The target is human Elongator complex protein 6 (ELP6).

Target sequence: MFVELNNLLNTTPDRAEQGKLTLLCDAKTDGSFLVHHFLSFYLKANCKVCFVALIQSFSHYSIVGQKLGVSLTMARERGQLVFLEGLKSAVDVVFQAQKEPHPLQFLREANAGNLKPLFEFVREALKPVDSGEARWTYPVLLVDDLSVLLSLGMGAVAVLDFIHYCRATVCWELKGNMVVLVHDSGDAEDEENDILLNGLSHQSHLILRAEGLATGFCRDVHGQLRILWRRPSQPAVHRDQSFTYQYKIQDKSVSFFAKGMSPAVL

Starting nanobody, numbered sequentially along its chain: QVQLVESGGGLVQAGGSLRLSCAASGRTFSSYAMAWFRRAPGKEREFVAAISRSGGSTFYTDSVKGRFTISRDHAKNTVSLQMNSLRPEDTAVYYCAADTSGWYTVELDEYDYWGQGTRVTVSA

Folding the sequences together gives this model.
């Protein structure tokens, strides 16, 4: 996990709020460092983690995790981490001669648009243990990334329904947390991306948006991070805060430079 | 850089209609979520309506639902607010705002660019 990001979010693994959805978003830059941050953060918080990795391999996350001070291999071996590797499974699911049930069976033409098996996988992975003692602090779902579902032909409504069911189970029922990444295409003609981003933003209590710089490349600044604190479902209060920082990604850390509060002043 | 210029404000009787327009300058209007806020005399700015960058998603504060319609025209780089069945409590300075994230929010702190405002007065 990145210590400087924890400082900006005023949190540590032992103090994190529960029952929350965090939206990670990137525009014209690679925001994947945020996924690695939260993966290592919740593993260090002794949480049960279900990680739905739709593009990158287990090796990819394991290499970065090691730089951030976590062993994904050990976490998986001790049952802390349940990892679904979408790319590795895709060929088997699509071309399997026997039609066995699979969390990713929506890849089959006959199951297109049906995310219920993926939801059931998440629910099973994070269900409470019947023993009398809690082994894990709380459950966490991470998804990297939901834009892949749109690229595979899922509608934004189907993806939002999937997230709604996960949120009701993981956040509300189990008092756990969710973190999801969505790529912002920046294309006004991409209605499905737009609907997904806006729909998720209304359900999220924290939004982290990594943006490319307007001036392009700068050796000392790699992008801009916007942090929005929200309170979805609070009926009368808009006391959310927005902060913007420039950042530089280094080998094992990310540095942040204050840009100040939002400039929305009349 | 984006500059926003509102127009279409004025005096109207209760029950009447007005159409506000916001012209945006700059290269990337199509990348922005757009919103209308208003500031009644003696009050803070409050959210009125928002539209996503594509126009596929809209949101309204409860007091204007069914009466106001937000729309955008990518060819003209404009966002409009059609205000029907106006009431005296709709009297305010109306501001156009743009957010570069491409999705909207009710939080005024999220909007990067603002217009100068256009005054709407609704007489009884």
């Amino acid at each position: 996990m990145f210590v400087e990001l924890n400082n900006l979010l005023n949190t540590t693994p032992d103090r994190a709020e529960q029952g929350k959805l965090t939206l990670l978003c990137d525009a014209k830059t690679d925001g994947s460092f945020l996924v690695h941050h939260f993966l290592s953060f919740y593993l260090k918080a002794n949480c049960k983690v279900c990680f739905v990795a739709l593009i990158q391999s287990f090796s990819h996350y394991s290499i970065v995790g090691q730089k951030l001070g976590v062993s994904l291999t050990m976490a998986r071996e001790r049952g802390q981490l349940v990892f679904l590797e979408g790319l590795k499974s895709a060929v088997d699911v699509v071309f399997q001669a026997q039609k066995e049930p699979h969390p990713l069976q929506f890849l089959r033409e006959a199951n297109a648009g049906n995310l219920k098996p993926l939801f059931e996988f998440v629910r099973e992975a994070l269900k409470p243990v019947d023993s009398g003692e809690a082994r894990w602090t709380y459950p966490v779902l991470l998804v990297d990334d939901l834009s892949v579902l749109l690229s595979l032909g899922m509608g934004a409504v189907a993806v939002l329904d999937f997230i709604h069911y996960c949120r009701a189970t993981v956040c509300w029922e189990l008092k756990g947390n969710m973190v999801v990444l969505v790529h912002d295409s920046g294309d006004a003609e991409d209605e499905e991306n737009d609907i997904l981003l806006n729909g998720l933003s209304h359900q999220s209590h924290l939004i982290l948006r990594a943006e490319g710089l307007a001036t392009g490349f700068c050796r000392d600044v790699h992008g801009q991070l916007r942090i929005l604190w929200r309170r979805p479902s609070q009926p009368a209060v808009h006391r959310d805060q927005s902060f913007t920082y420039q950042y530089k990604i280094q080998d094992k850390s990310v540095s942040f430079f204050a840009k100040g509060m939002s400039p929305a002043v009349l | 850089q984006v500059q926003l210029v509102e127009s279409g404000g004025g005096l109207v009787q209760a029950g009447g209609s007005l159409r506000l327009s916001c012209a945006a300058s700059g290269r990337t209007f199509s990348s922005y979520a757009m919103a209308w806020f208003r500031r009644a005399p003696g009050k803070e700015r409050e959210f009125v309506a928002a539209i996503s960058r594509s126009g596929g998603s809209t949101f309204y504060t409860d007091s204007v639902k069914g009466r106001f319609t937000i729309s955008r025209d990518h060819a003209k780089n404009t966002v409009s607010l059609q205000m029907n069945s106006l009431r005296p409590e709709d009297t305010a300075v109306y501001y156009c705002a743009a957010d570069t994230s491409g999705w909207y929010t009710v939080e005024l702190d999220e909007y990067d660019y603002w217009g100068q405002g256009t005054r709407v007065t609704v007489s009884a």

All structures here are modeled, and every effect on binding is a prediction, not a measurement.

## Round 1: CDR2 and CDR3

The binder receives asparagine in place of Arg53, aspartate in place of Ser101, serine in place of Asp109 and glutamine in place of Glu110. The starting design has no reliable placement on ELP6, so its contacts are unknown. The predicted verdict is neutral. The variant is equally hard to place, and the starting design remains the current lead.

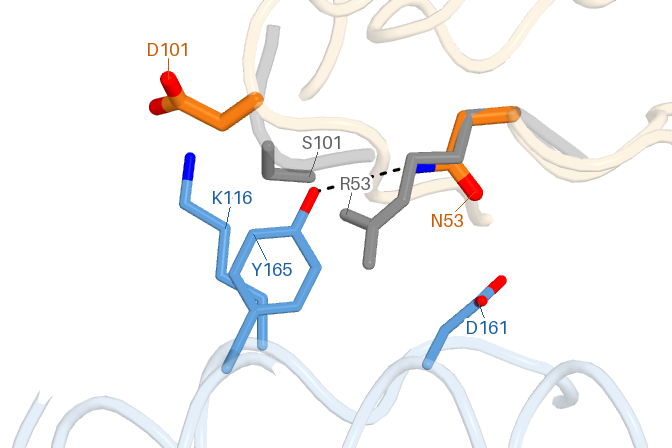
Binder Asn53 and Asp101 (orange) appear with target Lys116, Asp161 and Tyr165 (blue), with the old side chains (gray) overlaid on the new pose. Here and below, any dashes link polar atoms that lie close in one sampled model; the text counts only contacts that most of the models share.

## Round 2: All three CDRs

The still unplaced binder takes arginine in place of Ser31, tyrosine in place of Ser57, phenylalanine in place of Trp103, leucine in place of Thr105 and proline in place of Leu108. The computed effect on affinity is strongly beneficial, and this becomes the current lead.

Tyr57 lies against target Asn198 and Gly199, and Phe103 against target Asn198, Ser201, Ile207 and Arg209. Leu105 grazes target Arg226 and Leu228, Pro108 makes no lasting contact, and Arg31 sits near the target's similarly charged Lys28. The two rings plausibly anchor the binder, although no single replacement can be credited.

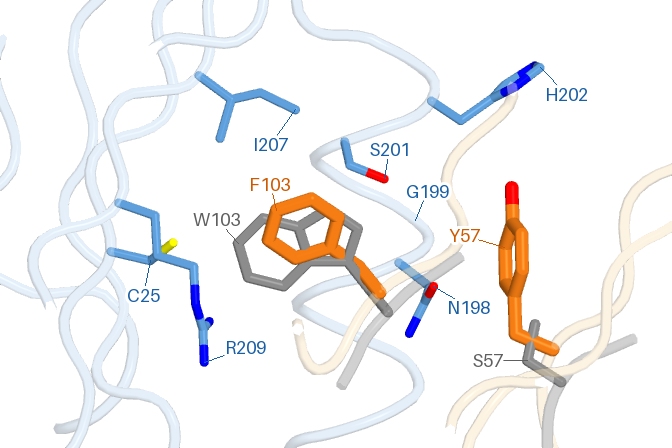
Binder replacements Phe103 and Tyr57 are shown with target Asn198, Gly199, Ser201, Ile207 and Arg209.

## Round 3: Positions 27, 31 and 57

This round puts phenylalanine in place of Arg27, which has no stable partner, lysine in place of Arg31, near target Lys28, and serine in place of Tyr57, which covers target Asn198 and Gly199. The variant is expected to bind far less tightly than the current lead. Its placement becomes uncertain, perhaps because serine cannot cover the helix surface that glycine leaves exposed.

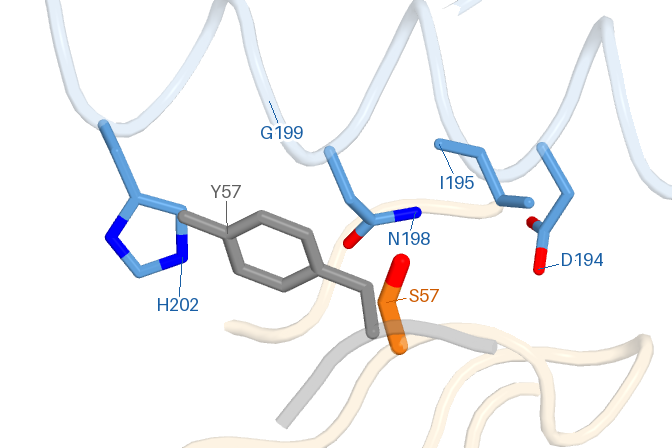
Serine in place of binder Tyr57 is shown with target Asn198 and Gly199.

## Round 4: Central CDR3

The binder takes tryptophan in place of Tyr104, threonine in place of Val106 and serine in place of Glu107. Tyr104 hydrogen-bonds to target His202 and Asn198, Val106 brushes target Arg230 and Asp240, and Glu107 rests against that same aspartate. Predicted affinity turns out about unchanged, and the current lead stands.

Trp104 keeps the backbone bond to target Asn198 but loses the bond to His202. Thr106 hydrogen-bonds to target Asp240, and Ser107 removes a like charge beside it, so gains and losses may cancel.

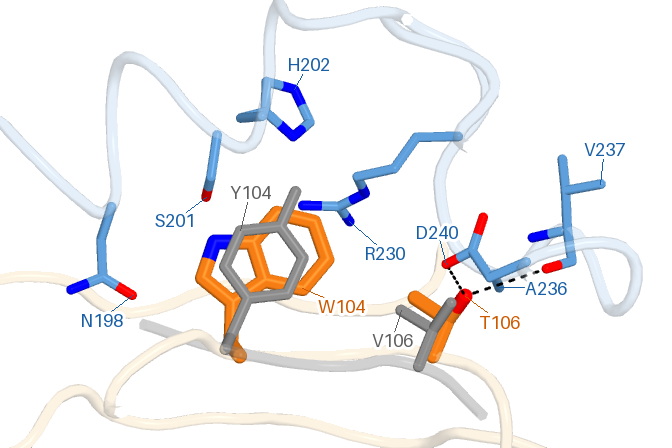
Binder replacements Trp104 and Thr106 appear with target Asn198, His202 and Asp240.

## Round 5: Positions 31 and 56

Serine goes in place of Arg31, near target Lys28, and aspartate in place of Gly56, which skims target Glu191, Asp194 and Ile195. The computed verdict is a large loss. No dependable pose remains. A carboxylate may be repelled by this acidic stretch of helix, though the two replacements are not separated.

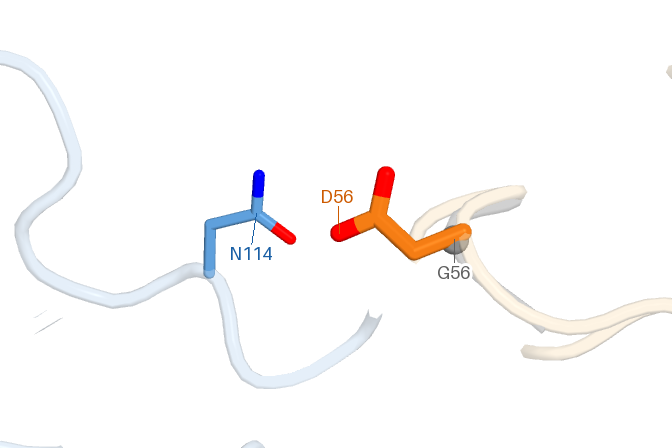
Aspartate in place of binder Gly56 appears with target Asn114, with the old binder overlaid on the new pose.

## Round 6: Positions 31 and 57

Serine in place of Arg31 now accompanies tryptophan in place of Tyr57, altering the residues beside target Lys28 and target Asn198 and Gly199, respectively. The predicted effect on affinity is severely detrimental. The binder again lacks a settled position. Tryptophan may be too bulky, but rounds 3, 5 and 6 all remove Arg31, which could matter for reasons its contacts do not reveal.

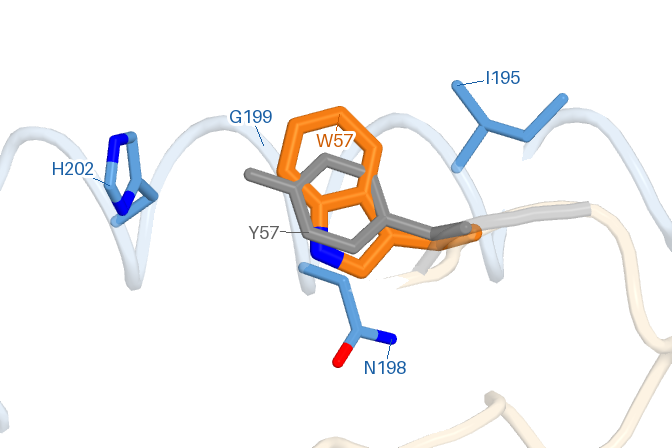
Tryptophan in place of binder Tyr57 is shown with target Ile195, Asn198, Gly199 and His202.

## Round 7: Framework and CDR3

The replacements are glutamate in place of Lys65, methionine in place of Leu105 and threonine in place of Val106. Framework Lys65 has no regular contact, Leu105 lightly touches target Arg226 and Leu228, and Val106 brushes target Arg230 and Asp240. Taken together, they are predicted to tighten binding, and all three enter the current lead.

Met105 settles against target Leu228, perhaps because its flexible chain reaches farther. Thr106 only grazes target Asp240, Glu65 stays uninvolved, and the unchanged Glu107 gains contact with target Arg239.

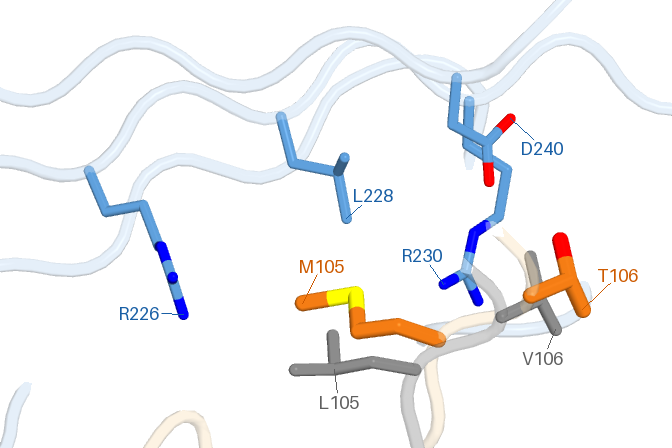
Binder replacements Met105 and Thr106 appear with target Arg226, Leu228, Arg230 and Asp240.

## Round 8: Position 108

Tyrosine goes in place of Pro108, a CDR3 residue without a consistent target partner. Modeled affinity turns out essentially unchanged, and proline stays. Tyr108 finds no partner either. Elsewhere, binder Phe103 meets target Leu228 and binder Glu107 forms a salt bridge with target Arg239, possibly offset by a lost bridge between binder Asp99 and target Arg226.

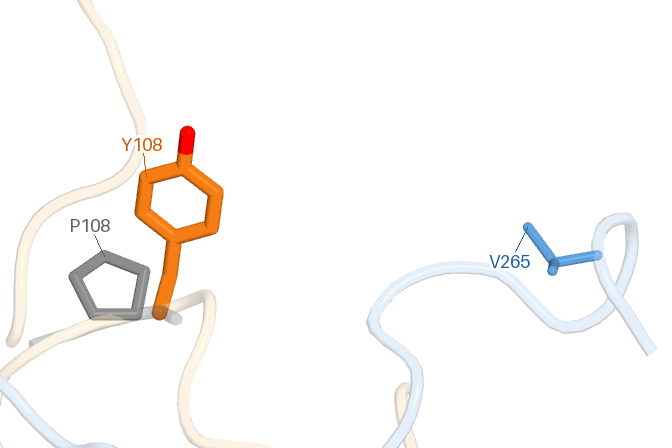
Tyrosine in place of binder Pro108 is shown with target Val265.

## Round 9: Positions 103 and 107

The binder takes tyrosine in place of Phe103, which contacts target Cys25, Ser201 and Ile207, and serine in place of Glu107, which contacts target Arg239 and Asp240. The predicted verdict is a gain, and both join the current lead.

Tyr103 spans target Leu197, Ser201, Ile207, Arg209 and Leu228, Ser107 stays against target Asp240, and binder Arg53 now reaches target Gly186. Broader packing in a partly polar site and relief of charge repulsion may both contribute.

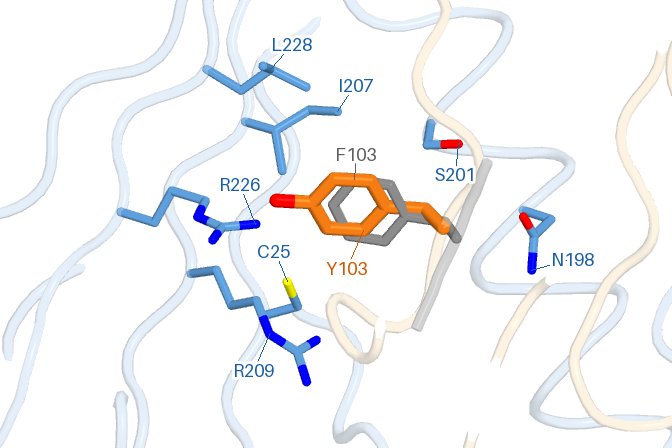
Tyrosine in place of binder Phe103 appears with target Ser201, Ile207, Arg209 and Leu228.

## Round 10: Positions 30 and 59

Arginine goes in place of Ser30, which grazes target Ala188, and histidine in place of Phe59, which leans on target His202. The expected effect on affinity is strongly detrimental. Arg30 forms a salt bridge with target Glu189, but His59 scarcely reaches target His202, and binder Gly102 loses its backbone bond to target Asn198. A looser hold on this helix may outweigh the new contacts.

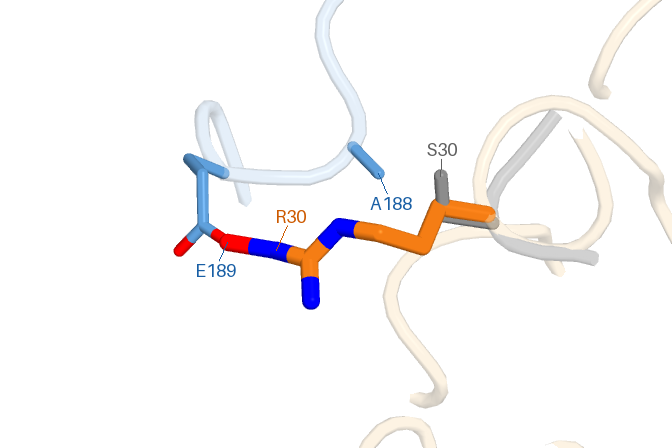
Arginine in place of binder Ser30 is shown with target Ala188 and Glu189.

## Round 11: Positions 33, 103 and 105

This round puts valine in place of Ala33, phenylalanine in place of Tyr103 and phenylalanine in place of Met105. Ala33 has no persistent contact, Tyr103 fills the site around target Ile207, and Met105 now only brushes target Arg226, Leu228, Arg230 and Asp240. The variant is predicted to bind far less tightly than the current lead. It cannot be placed reliably. Since earlier leads tolerate Phe103, added bulk at 33 or 105 is the likelier cause.

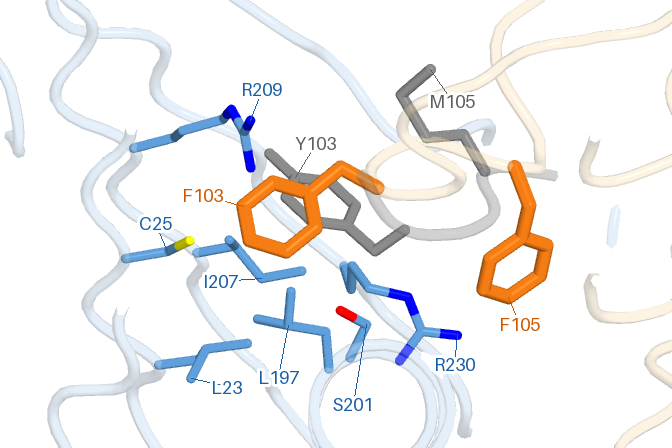
Binder replacements Phe103 and Phe105 appear with target Leu197, Ile207, Arg209 and Arg230.

## Round 12: Positions 65, 103 and 105

The binder takes lysine in place of the noncontacting Glu65, phenylalanine in place of Tyr103, beside target Ile207, and leucine in place of Met105, near target Leu228. Computed affinity is probably lower, so the current lead stays. Leu105 rests on target Leu228, while Phe103 gains target Asn198 but loses Leu197 and Arg209. Alongside round 9, this suggests a preference for tyrosine without isolating it.

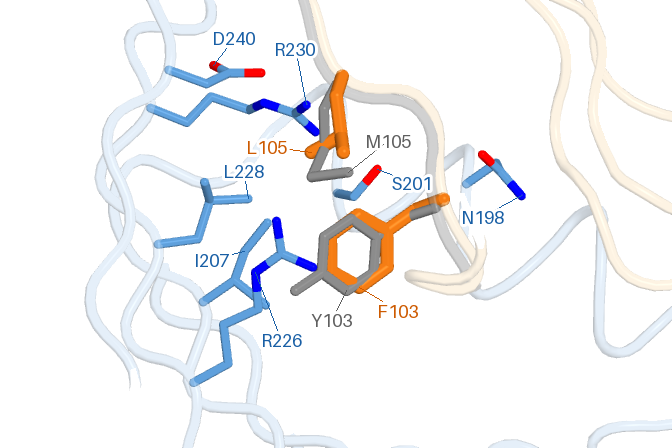
Binder replacements Phe103 and Leu105 are shown with target Asn198, Ser201, Ile207 and Leu228.

## Round 13: Positions 27, 30 and 109

The replacements are phenylalanine in place of Arg27, arginine in place of Ser30 and glutamate in place of Asp109. Only Ser30 has a regular contact, a faint one with target Ala188. The modeled verdict is a large loss. No trustworthy pose survives, so contacts cannot explain it.

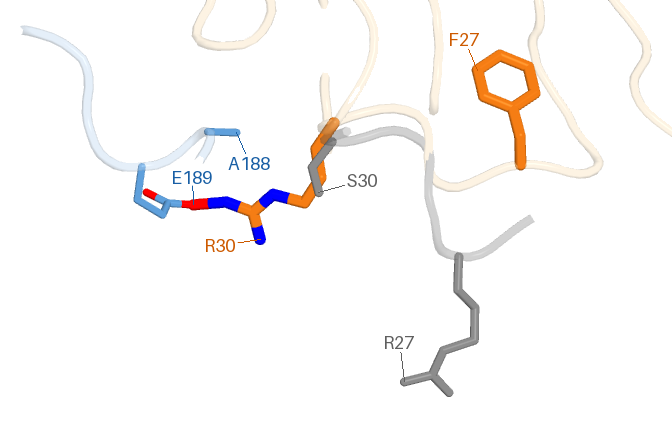
Binder replacements Arg30 and Phe27 appear with target Ala188 and Glu189.

## Round 14: Position 30

Arginine in place of Ser30, beside target Ala188, is now the sole replacement. The predicted effect on affinity is detrimental. The salt bridge to target Glu189 forms again, but binder Ser107 loses target Asp240, and binder Glu110 loses its bond to the backbone of target Ser242. Accommodating arginine may shift the binder at the expense of CDR3. The larger loss in round 10 suggests that His59 carries an additional cost.

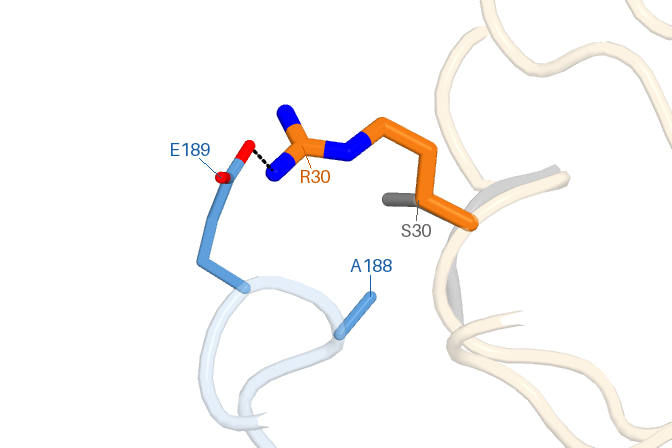
Arginine in place of binder Ser30 appears beside target Ala188 and Glu189.

## The resulting design

The best design is that of round 9, predicted to bind far better than the start, with moderate confidence in its interface. It carries Arg31, Tyr57, Glu65, Tyr103, Met105, Thr106, Ser107 and Pro108.

Final sequence: QVQLVESGGGLVQAGGSLRLSCAASGRTFSRYAMAWFRRAPGKEREFVAAISRSGGYTFYTDSVEGRFTISRDHAKNTVSLQMNSLRPEDTAVYYCAADTSGYYMTSPDEYDYWGQGTRVTVSA

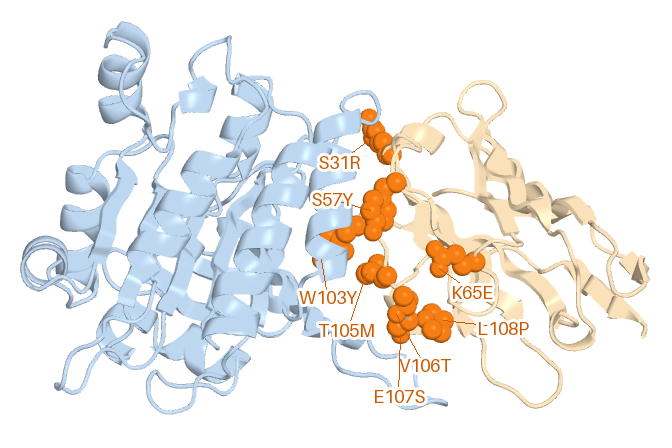
The final complex shows ELP6 in pale blue and the binder in pale orange, with side chains that differ from the start as orange spheres.

The predictions favor aromatic binder residues along the target helix and its neighboring strands: Tyr57 over target Asn198 and Gly199, Phe59 and Tyr104 against target His202, and Tyr103 among target Leu197, Ile207, Arg209 and Leu228. Small polar side chains suit the acidic flanks, with binder Ser52 and Ser54 at target Asp194, and binder Thr106 and Ser107 at target Asp240. Binder Arg53 adds a salt bridge to target Asp184, and binder Glu110 hydrogen-bonds to target Ser242.

On the weaker evidence of combined replacements, the predictions also favor keeping the binder's Arg31, Gly56 and flexible Met105, and avoiding an acid at 56, serine or tryptophan at 57, histidine at 59 and extra bulk at 33 or 105. Arginine at 30 is disfavored even alone, despite the salt bridge it makes.